Design review of a minibinder against a DUF3489 domain-containing protein

The target was a DUF3489 domain-containing protein from Paracoccaceae, possibly a single domain of it.

Target sequence: MQDKTINNALLALRRQIDRDNLDGMDHVEALLSLRGVPIPRLSPARKPDVAGKGVMARMIIEALQAGHSTQSGVTAHVAARRPDLSEWDAYRRTSLCLARLKRSGRVVREGRAWRLANKGVIMA

Starting binder sequence: PSEEKLDYMFNQLVYAYKKGDYDIDDGIDMIENIIYDIEDSPEFKEYVEKFKELLELYKERRNQ

Computed backbone of the complex, before any changes:
């Protein structure tokens, strides 16, 4: 049996285990590691539309109101409030949410800095 | 960011590109944000070039 065929089958099984909440993820990942196959992140959330969508936007707005203006600063604010997220997932979700807030007119980008748009009459 | 985090993000964006079922505008936004975050850091100059090349692939697909 071709090594690529075995690797591809293990990767497909890994996706199925994740998708269907099956047992065996640890065993499949161990086999992939022993074979030297890089283990990709399972399908990233294509949109931050899982439960808590409005919560992420609020945290980012709060970070901007608190004076954080860089991607890294806003991400750190989010990570502190979502210890369940890896540092990497906090960065990714923050980046996507900032882009969506910019597209909706809630924030603007000035070079490397992010800030709240002035058109909202913000009381805070 | 670290080289390990940048490698991970790059590989995820390559995987999403190859799969073709990713929101292309989200991918473009994310790559641009990564570039802006690291472009002034000389230790990540090689990564800036890698993400710029991937950005062009995403933009090319958007235009199709």
């Amino acid at each position: 049996m071709q090594d690529k065929t075995i690797n591809n089958a293990l990767l497909a099984l890994r996706r199925q285990i994740d998708r269907d909440n099956l047992d065996g993820m640890d065993h499949v990942e161990a086999l992939l590691s022993l074979r030297g196959v890089p283990i990709p992140r399972l399908s990233p959330a294509r949109k931050p539309d899982v439960a808590g969508k409005g919560v992420m936007a609020r945290m980012i707005i709060e970070a901007l109101q608190a004076g954080h203006s860089t991607q890294s600063g806003v991400t750190a604010h989010v990570a502190a409030r979502r210890p369940d997220l890896s540092e990497w997932d906090a960065y990714r979700r923050t980046s996507l949410c900032l882009a969506r807030l910019k597209r909706s007119g809630r924030v603007v980008r000035e070079g490397r800095a992010w800030r709240l748009a002035n058109k909202g009459v913000i009381m805070a | 960011p670290s080289e390990e985090k940048l490698d991970y993000m790059f590989n995820q964006l390559v995987y999403a590109y190859k799969k073709g079922d990713y929101d292309i505008d989200d991918g473009i936004d994310m790559i641009e944000n990564i570039i802006y975050d690291i472009e002034d850091s000389p230790e990540f100059k090689e990564y800036v070039e890698k993400f710029k090349e991937l950005l062009e692939l995403y933009k090319e697909r958007r235009n199709q």

Every structure and outcome described here was computed, and none was measured.

The first round made the binder replacements K19→F in the first helix and D29→L in the second. Neither original residue had assignable contacts, since the starting design could not be placed reliably on the target. Predicted binding was reduced. The variant's placement was just as uncertain, leaving no structural explanation, and the starting design remained the parent sequence.

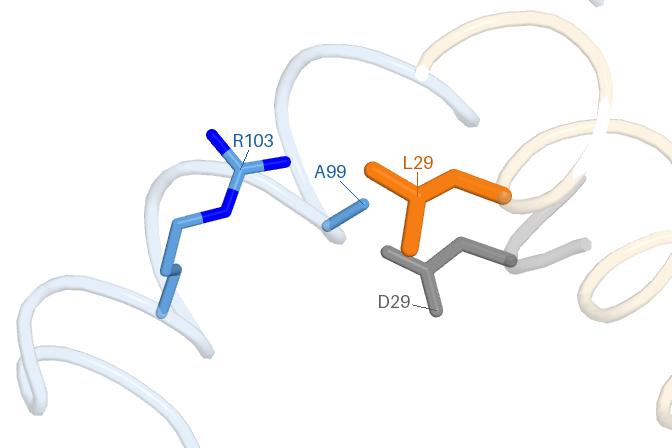
D29→L near target A99 and R103, with the old side chain gray, the new one orange and target residues blue. Only one of the repeated predictions is pictured each time, with dashes for its possible hydrogen bonds; the text counts only contacts that most of the models share.

The second round tried K5→L, Y8→F and K19→F, all in the first helix and all without known contacts. This variant was predicted to bind more tightly and became the parent sequence. It took up a defined position, with L5 against target E87, W88 and Y91, and F8 against P38 and W88. F19 lay on target L11 and R15, with a backbone hydrogen bond to R15. Nonpolar side chains plausibly suited the aromatic surface around W88, though no replacement could be credited individually.

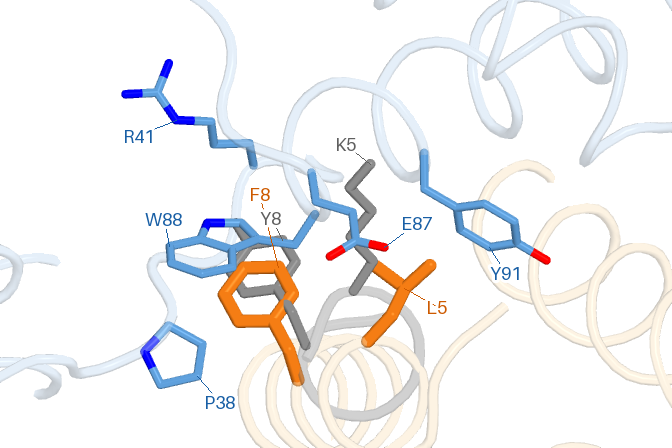
K5→L and Y8→F with target P38, R41, E87, W88 and Y91.

Next came D23→P, at a loop position that grazed target S43, and N33→S, at a second-helix position resting on target W114. Predicted binding improved, and both were carried forward. S33 added a hydrogen bond to W114, while P23 only brushed R103. The binder shifted, bringing its Y22, D26 and D29 against target L96, A99 and K102, respectively, while giving up salt bridges to R100 and R103 and F19's packing on R15. The small hydroxyl side chain or a stiffer loop may have favored this seating.

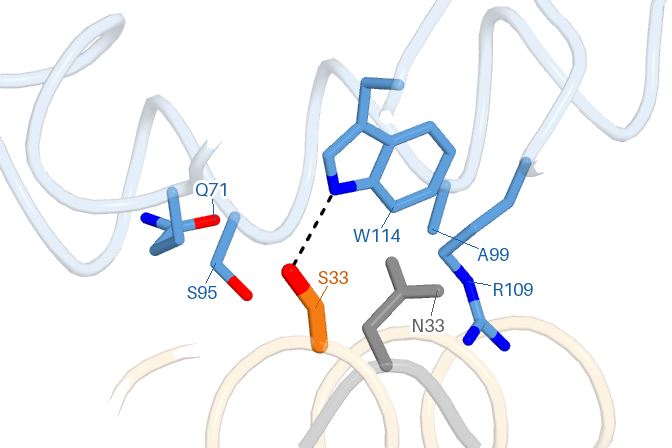
N33→S with target Q71, S95, A99, R109 and W114.

Round four combined L5→K with Y36→L. Binder L5 had lain against target W88 and Y91, and Y36 against R109, G111 and R112. Predicted binding fell sharply, and the pair was discarded. The variant had no dependable placement. A charge returned to the aromatic patch could have been responsible, as could the loss of a ring suited to lying along arginines.

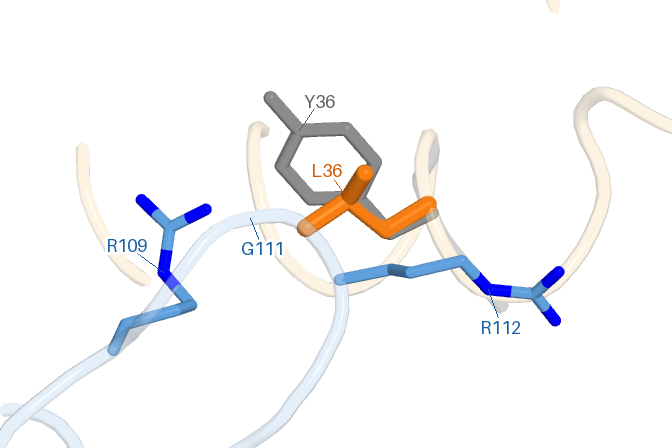
Y36→L overlaid on the earlier pose, beside target R109, G111 and R112.

The fifth round introduced L5→F, M9→L and Y22→H. Binder L5 had touched target W88 and Y91, M9 had touched Y91 and R92, and loop residue Y22 had touched L96. The variant was predicted to bind far more weakly and was dropped. Its position became uncertain, perhaps because these packing contacts depended on side-chain shape as well as hydrophobicity.

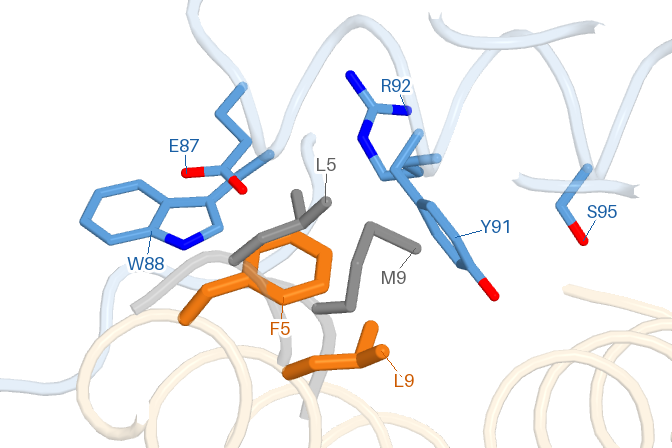
L5→F and M9→L with target E87, W88, Y91, R92 and S95.

Round six paired F8→M with M30→F, where binder F8 had rested on target W88 and R92, and M30 on S95 and L96. Predicted binding was reduced, so the parent sequence stayed. In a shifted pose, M8 met target R41 and W88, and F30 met Y91, R92 and S95. Despite new contacts elsewhere, binder Y22 and D26 left target L96 and A99. The rigid ring at position 30 may have fitted less well than a flexible methionine.

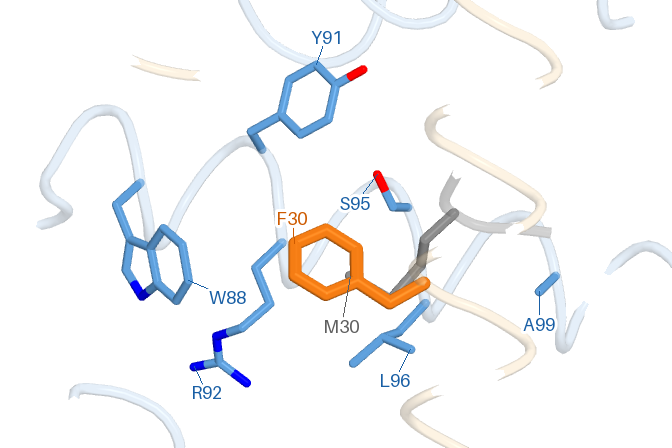
M30→F with target W88, Y91, R92, S95, L96 and A99.

The seventh round made only P1→M, at the binder's N-terminus, where proline had scarcely reached target S72. The result was predicted to bind much more tightly and became the parent sequence. M1 merely skimmed target Y91, so its own contacts did not explain the gain. The binder did move: its M9 and Q12 settled on target W88 and its D29 gained a backbone hydrogen bond to R109, while some packing on Y91, R92 and A99 was lost. The benefit was probably indirect.

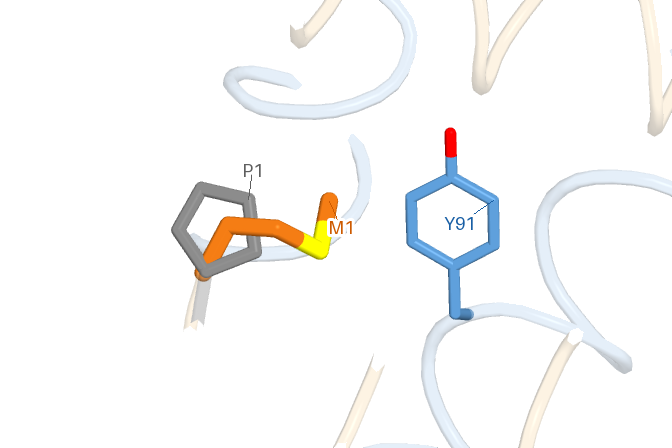
P1→M near target Y91, with the earlier binder overlaid on the new pose.

Round eight tested M1→L and E39→D. Binder M1 had been at the edge of target Y91, and E39, in the loop after the second helix, had formed a salt bridge with R112. Predicted binding declined, and neither was kept. L1 and D39 preserved those contacts, but binder D40 lost its own bridge to R112. The shorter acid may have disturbed how the loop met this arginine, although M1→L could also have contributed.

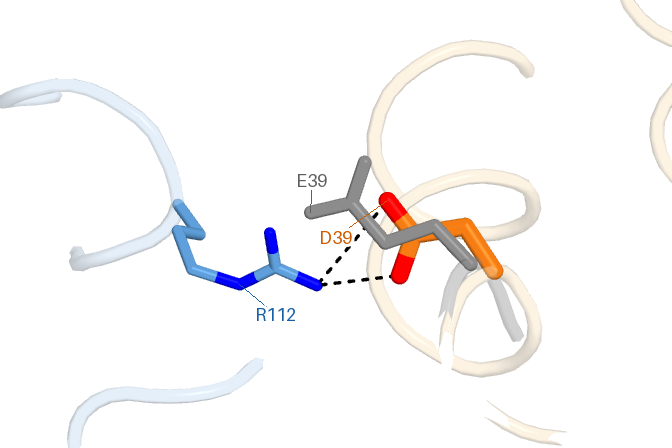
E39→D with target R112.

Round nine returned to D29→L, this time alone. Binder D29 now had a salt bridge to target K102 and a backbone hydrogen bond to R109. Predicted binding was greatly reduced, and the replacement was rejected. No reliable pose remained. Leucine cannot pair with lysine, which suggested that this basic patch needed a negative charge.

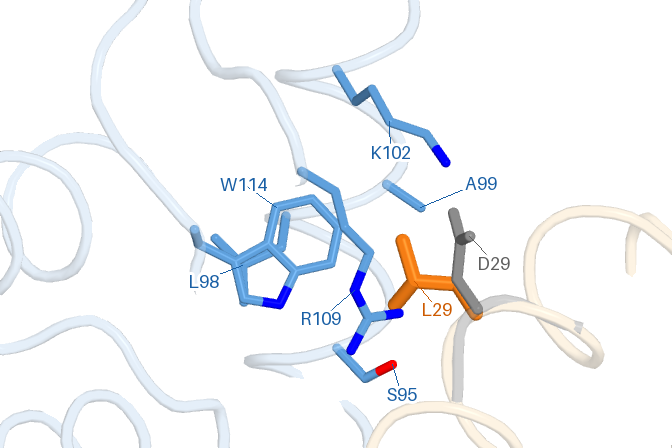
D29→L overlaid on the earlier pose, among target S95, L98, A99, K102, R109 and W114.

The tenth round combined L5→F, where leucine lay on target E87 and W88, with D29→N at the partner of K102 and R109. This variant was predicted to bind much more weakly and was set aside. F5 added contact with target Y91, and N29 hydrogen-bonded to R109 and touched W114, but the K102 salt bridge was gone. Binder Q12 and M30 also left target W88, and M9 left Y91. Either the missing charge or the bulkier ring could have been costly.

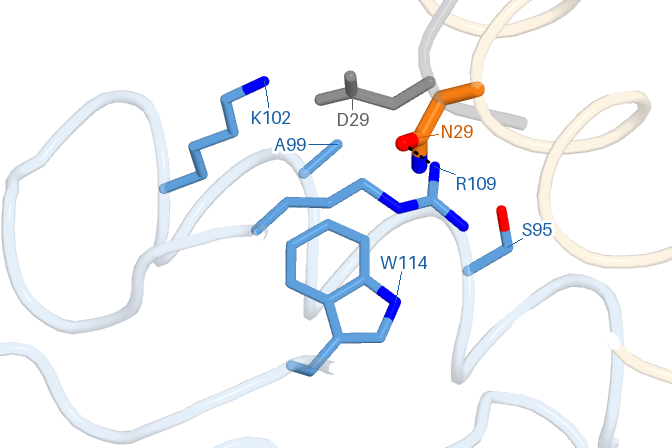
D29→N with target S95, A99, K102, R109 and W114.

Round eleven tried L5→A and D29→E at those same sites, facing target E87 and W88 and target K102 and R109. Predicted binding was reduced, leaving the parent sequence in place. A5 kept leucine's partners, and E29 kept both polar links while also packing on K102. Binder S2 gained hydrogen bonds to target E87, but M30 left W88. Alanine may have covered too little surface, or glutamate may have been too long.

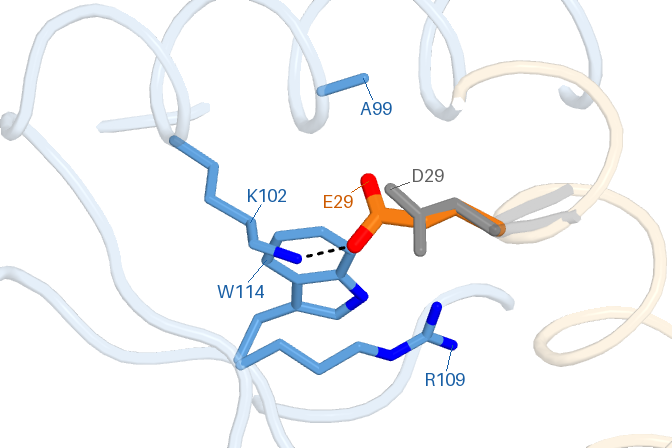
D29→E with target A99, K102, R109 and W114, the earlier binder overlaid on the new pose.

In round twelve, M9→F altered a residue lying on target W88 and Y91, and P23→D a loop residue with no lasting target contact. Predicted binding dropped steeply, and both were discarded. The binder could no longer be positioned with confidence. Phenylalanine may have crowded the target's rings, or the loop may have needed proline's rigidity.

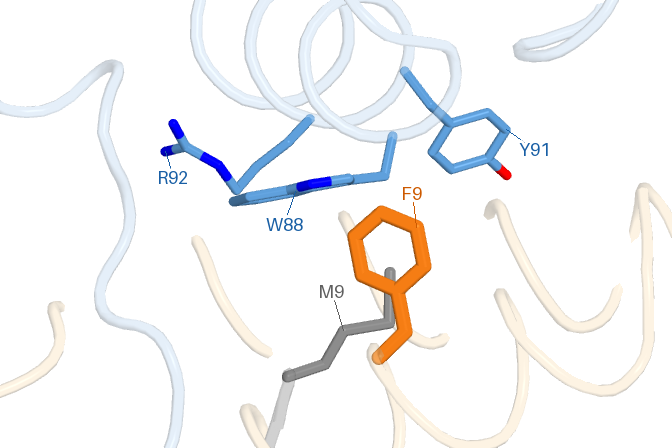
M9→F with target W88, Y91 and R92.

Round thirteen made the single replacement E39→M, at a salt-bridge partner of target R112. The variant was predicted to bind more weakly and was not retained. M39 found no steady partner and binder Y36 left target R109, although D37 gained a hydrogen bond to the backbone of S72. The acid probably helped hold this end of the helix in place.

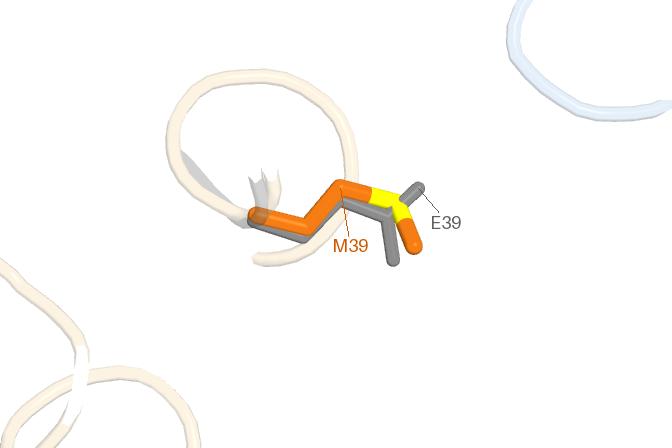
E39→M, with the earlier binder overlaid on the new pose and no target residue near enough to draw.

Round fourteen joined D21→G to Y36→N. Loop residue D21 had formed a salt bridge with target R15, and Y36 had spanned R109, G111 and R112. Predicted binding was reduced, and the parent sequence stood. The pose shifted, with G21 holding no stable contact and N36 keeping only R112, through packing and a backbone hydrogen bond. The lost charge pair and the smaller surface were both plausible causes.

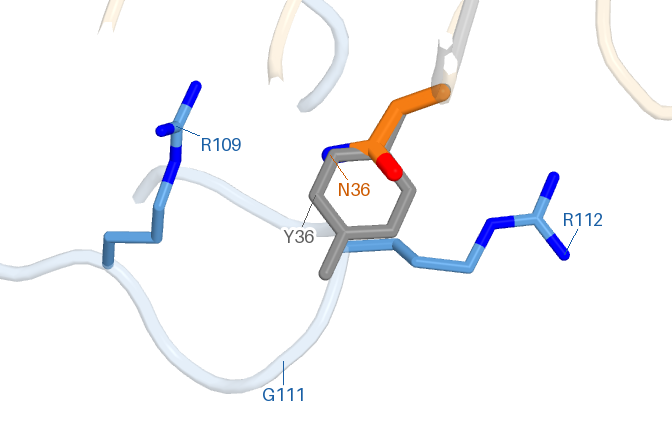
Y36→N with target R109, G111 and R112, the earlier binder overlaid on the new pose.

The fifteenth round lengthened two binder acids through D29→E and D40→E. D29 had engaged target K102 and R109, and D40 had paired with R112. The variant was predicted to bind more weakly and was dropped. Those interactions all survived and binder D37 gained a hydrogen bond to the backbone of target S72, but Y22 came off L96. The contacts explained little, though they suggested that length mattered along with charge.

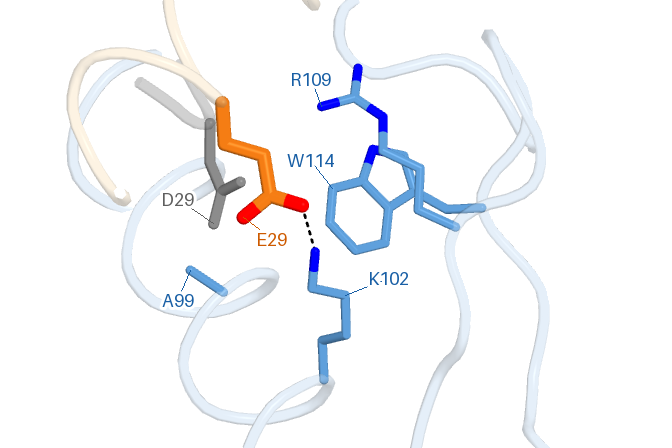
D29→E with target A99, K102, R109 and W114.

Round sixteen made V14→A, D26→S and D40→V. Binder V14 had no regular target contact, D26 had lain on target L96 and A99 with a salt bridge to R103, and D40 had paired with R112. Predicted binding was far weaker, and none was kept. The pose became unreliable, plausibly because acids were stripped from opposite ends of the basic surface.

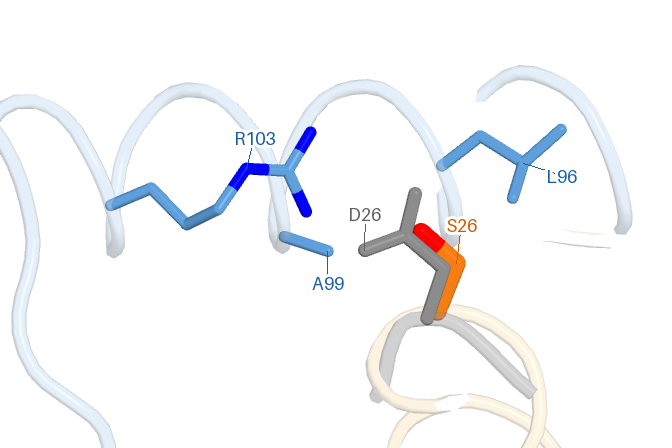
D26→S overlaid on the earlier pose, beside target L96, A99 and R103.

Round seventeen tested D26→W alone, at the residue touching target L96, A99 and R103. Predicted binding was greatly reduced, and the aspartate stayed. The variant found no trustworthy placement. Tryptophan removed the charge facing R103 and may also have been too large for the site.

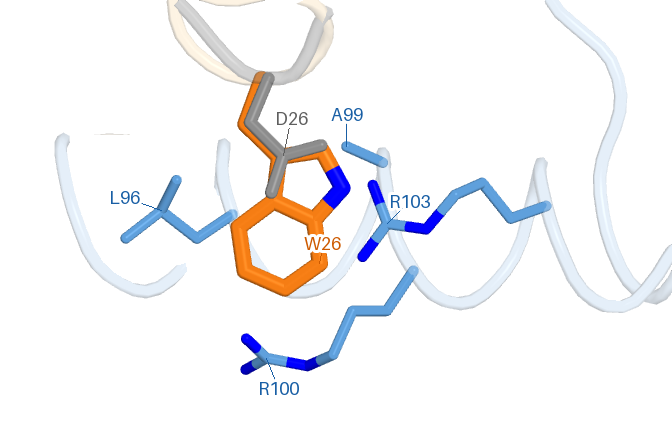
D26→W overlaid on the earlier pose, among target L96, A99, R100 and R103.

Round eighteen paired Y15→E in the first helix with I31→V in the second. Binder Y15 had packed against target L11 and R15 and hydrogen-bonded to the L11 backbone, while I31 had no persistent target contact. The variant was predicted to bind more tightly and became the parent sequence. Neither new residue held a steady contact, so the interface did not account for the gain. Added negative charge near a basic target, or altered packing within the binder, might have helped.

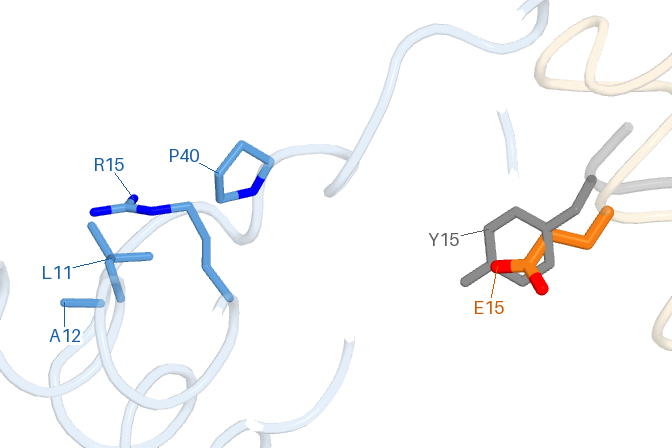
Y15→E near target L11, A12, R15 and P40.

Round nineteen made D37→Q in the second helix, where aspartate had hydrogen-bonded to target S72 and Y91 and rested on S72. Predicted binding fell heavily, and the replacement was rejected. No well-defined pose remained. A short carboxylate probably met these hydrogen-bond donors in a way the longer, neutral amide could not.

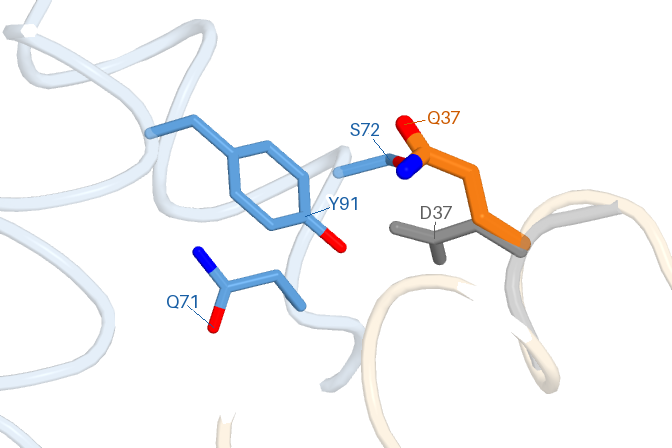
D37→Q overlaid on the earlier pose, beside target Q71, S72 and Y91.

The best design came from round eighteen and carried P1→M, K5→L, Y8→F, Y15→E, K19→F, D23→P, I31→V and N33→S. It was predicted to bind far more tightly than the starting design, with a confidently modelled interface.

Final binder sequence: MSEELLDFMFNQLVEAYKFGDYPIDDGIDMVESIIYDIEDSPEFKEYVEKFKELLELYKERRNQ

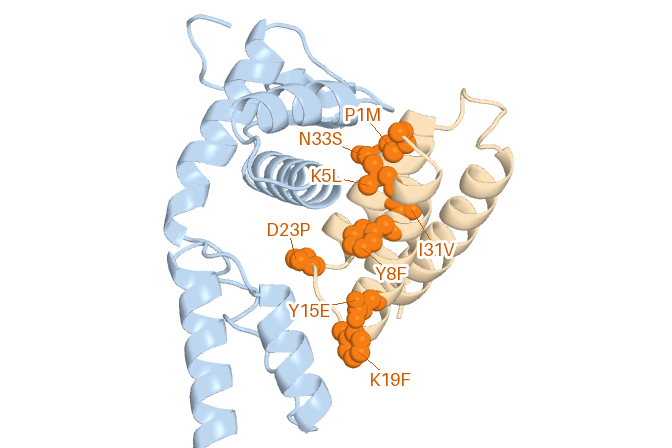
The final complex, with the target pale blue, the binder pale orange and side chains that differ from the start as orange spheres.

The predictions favored a largely nonpolar face over target W88 and Y91. Binder L5, F8, M9, Q12, L13 and M30 gathered on W88, M9 and I34 lay on Y91, and Y22 and M30 covered R92 and L96. Leucine at position 5 and methionine at 9 and 30 fared best, though their alternatives were only tested alongside other replacements. Methionine was also favored over proline at position 1, despite making little contact.

Along the second helix and the following loop, the predictions favored acids. Binder D26 paired with target R103, D29 with K102 and R109, E32 with R109, and E39 and D40 with R112. D37 hydrogen-bonded to target S72 and Y91, the small S33 to R109, and the ring of Y36 lay across R109, G111 and R112. The clearest thing to avoid, on these predictions, was replacing the acid at binder position 26, 29, 37 or 39 with a neutral residue. With less certainty, they also argued against changing the length of the acids at 29, 39 and 40, placing phenylalanine at 5, 9 or 30, and giving up the ring at 36.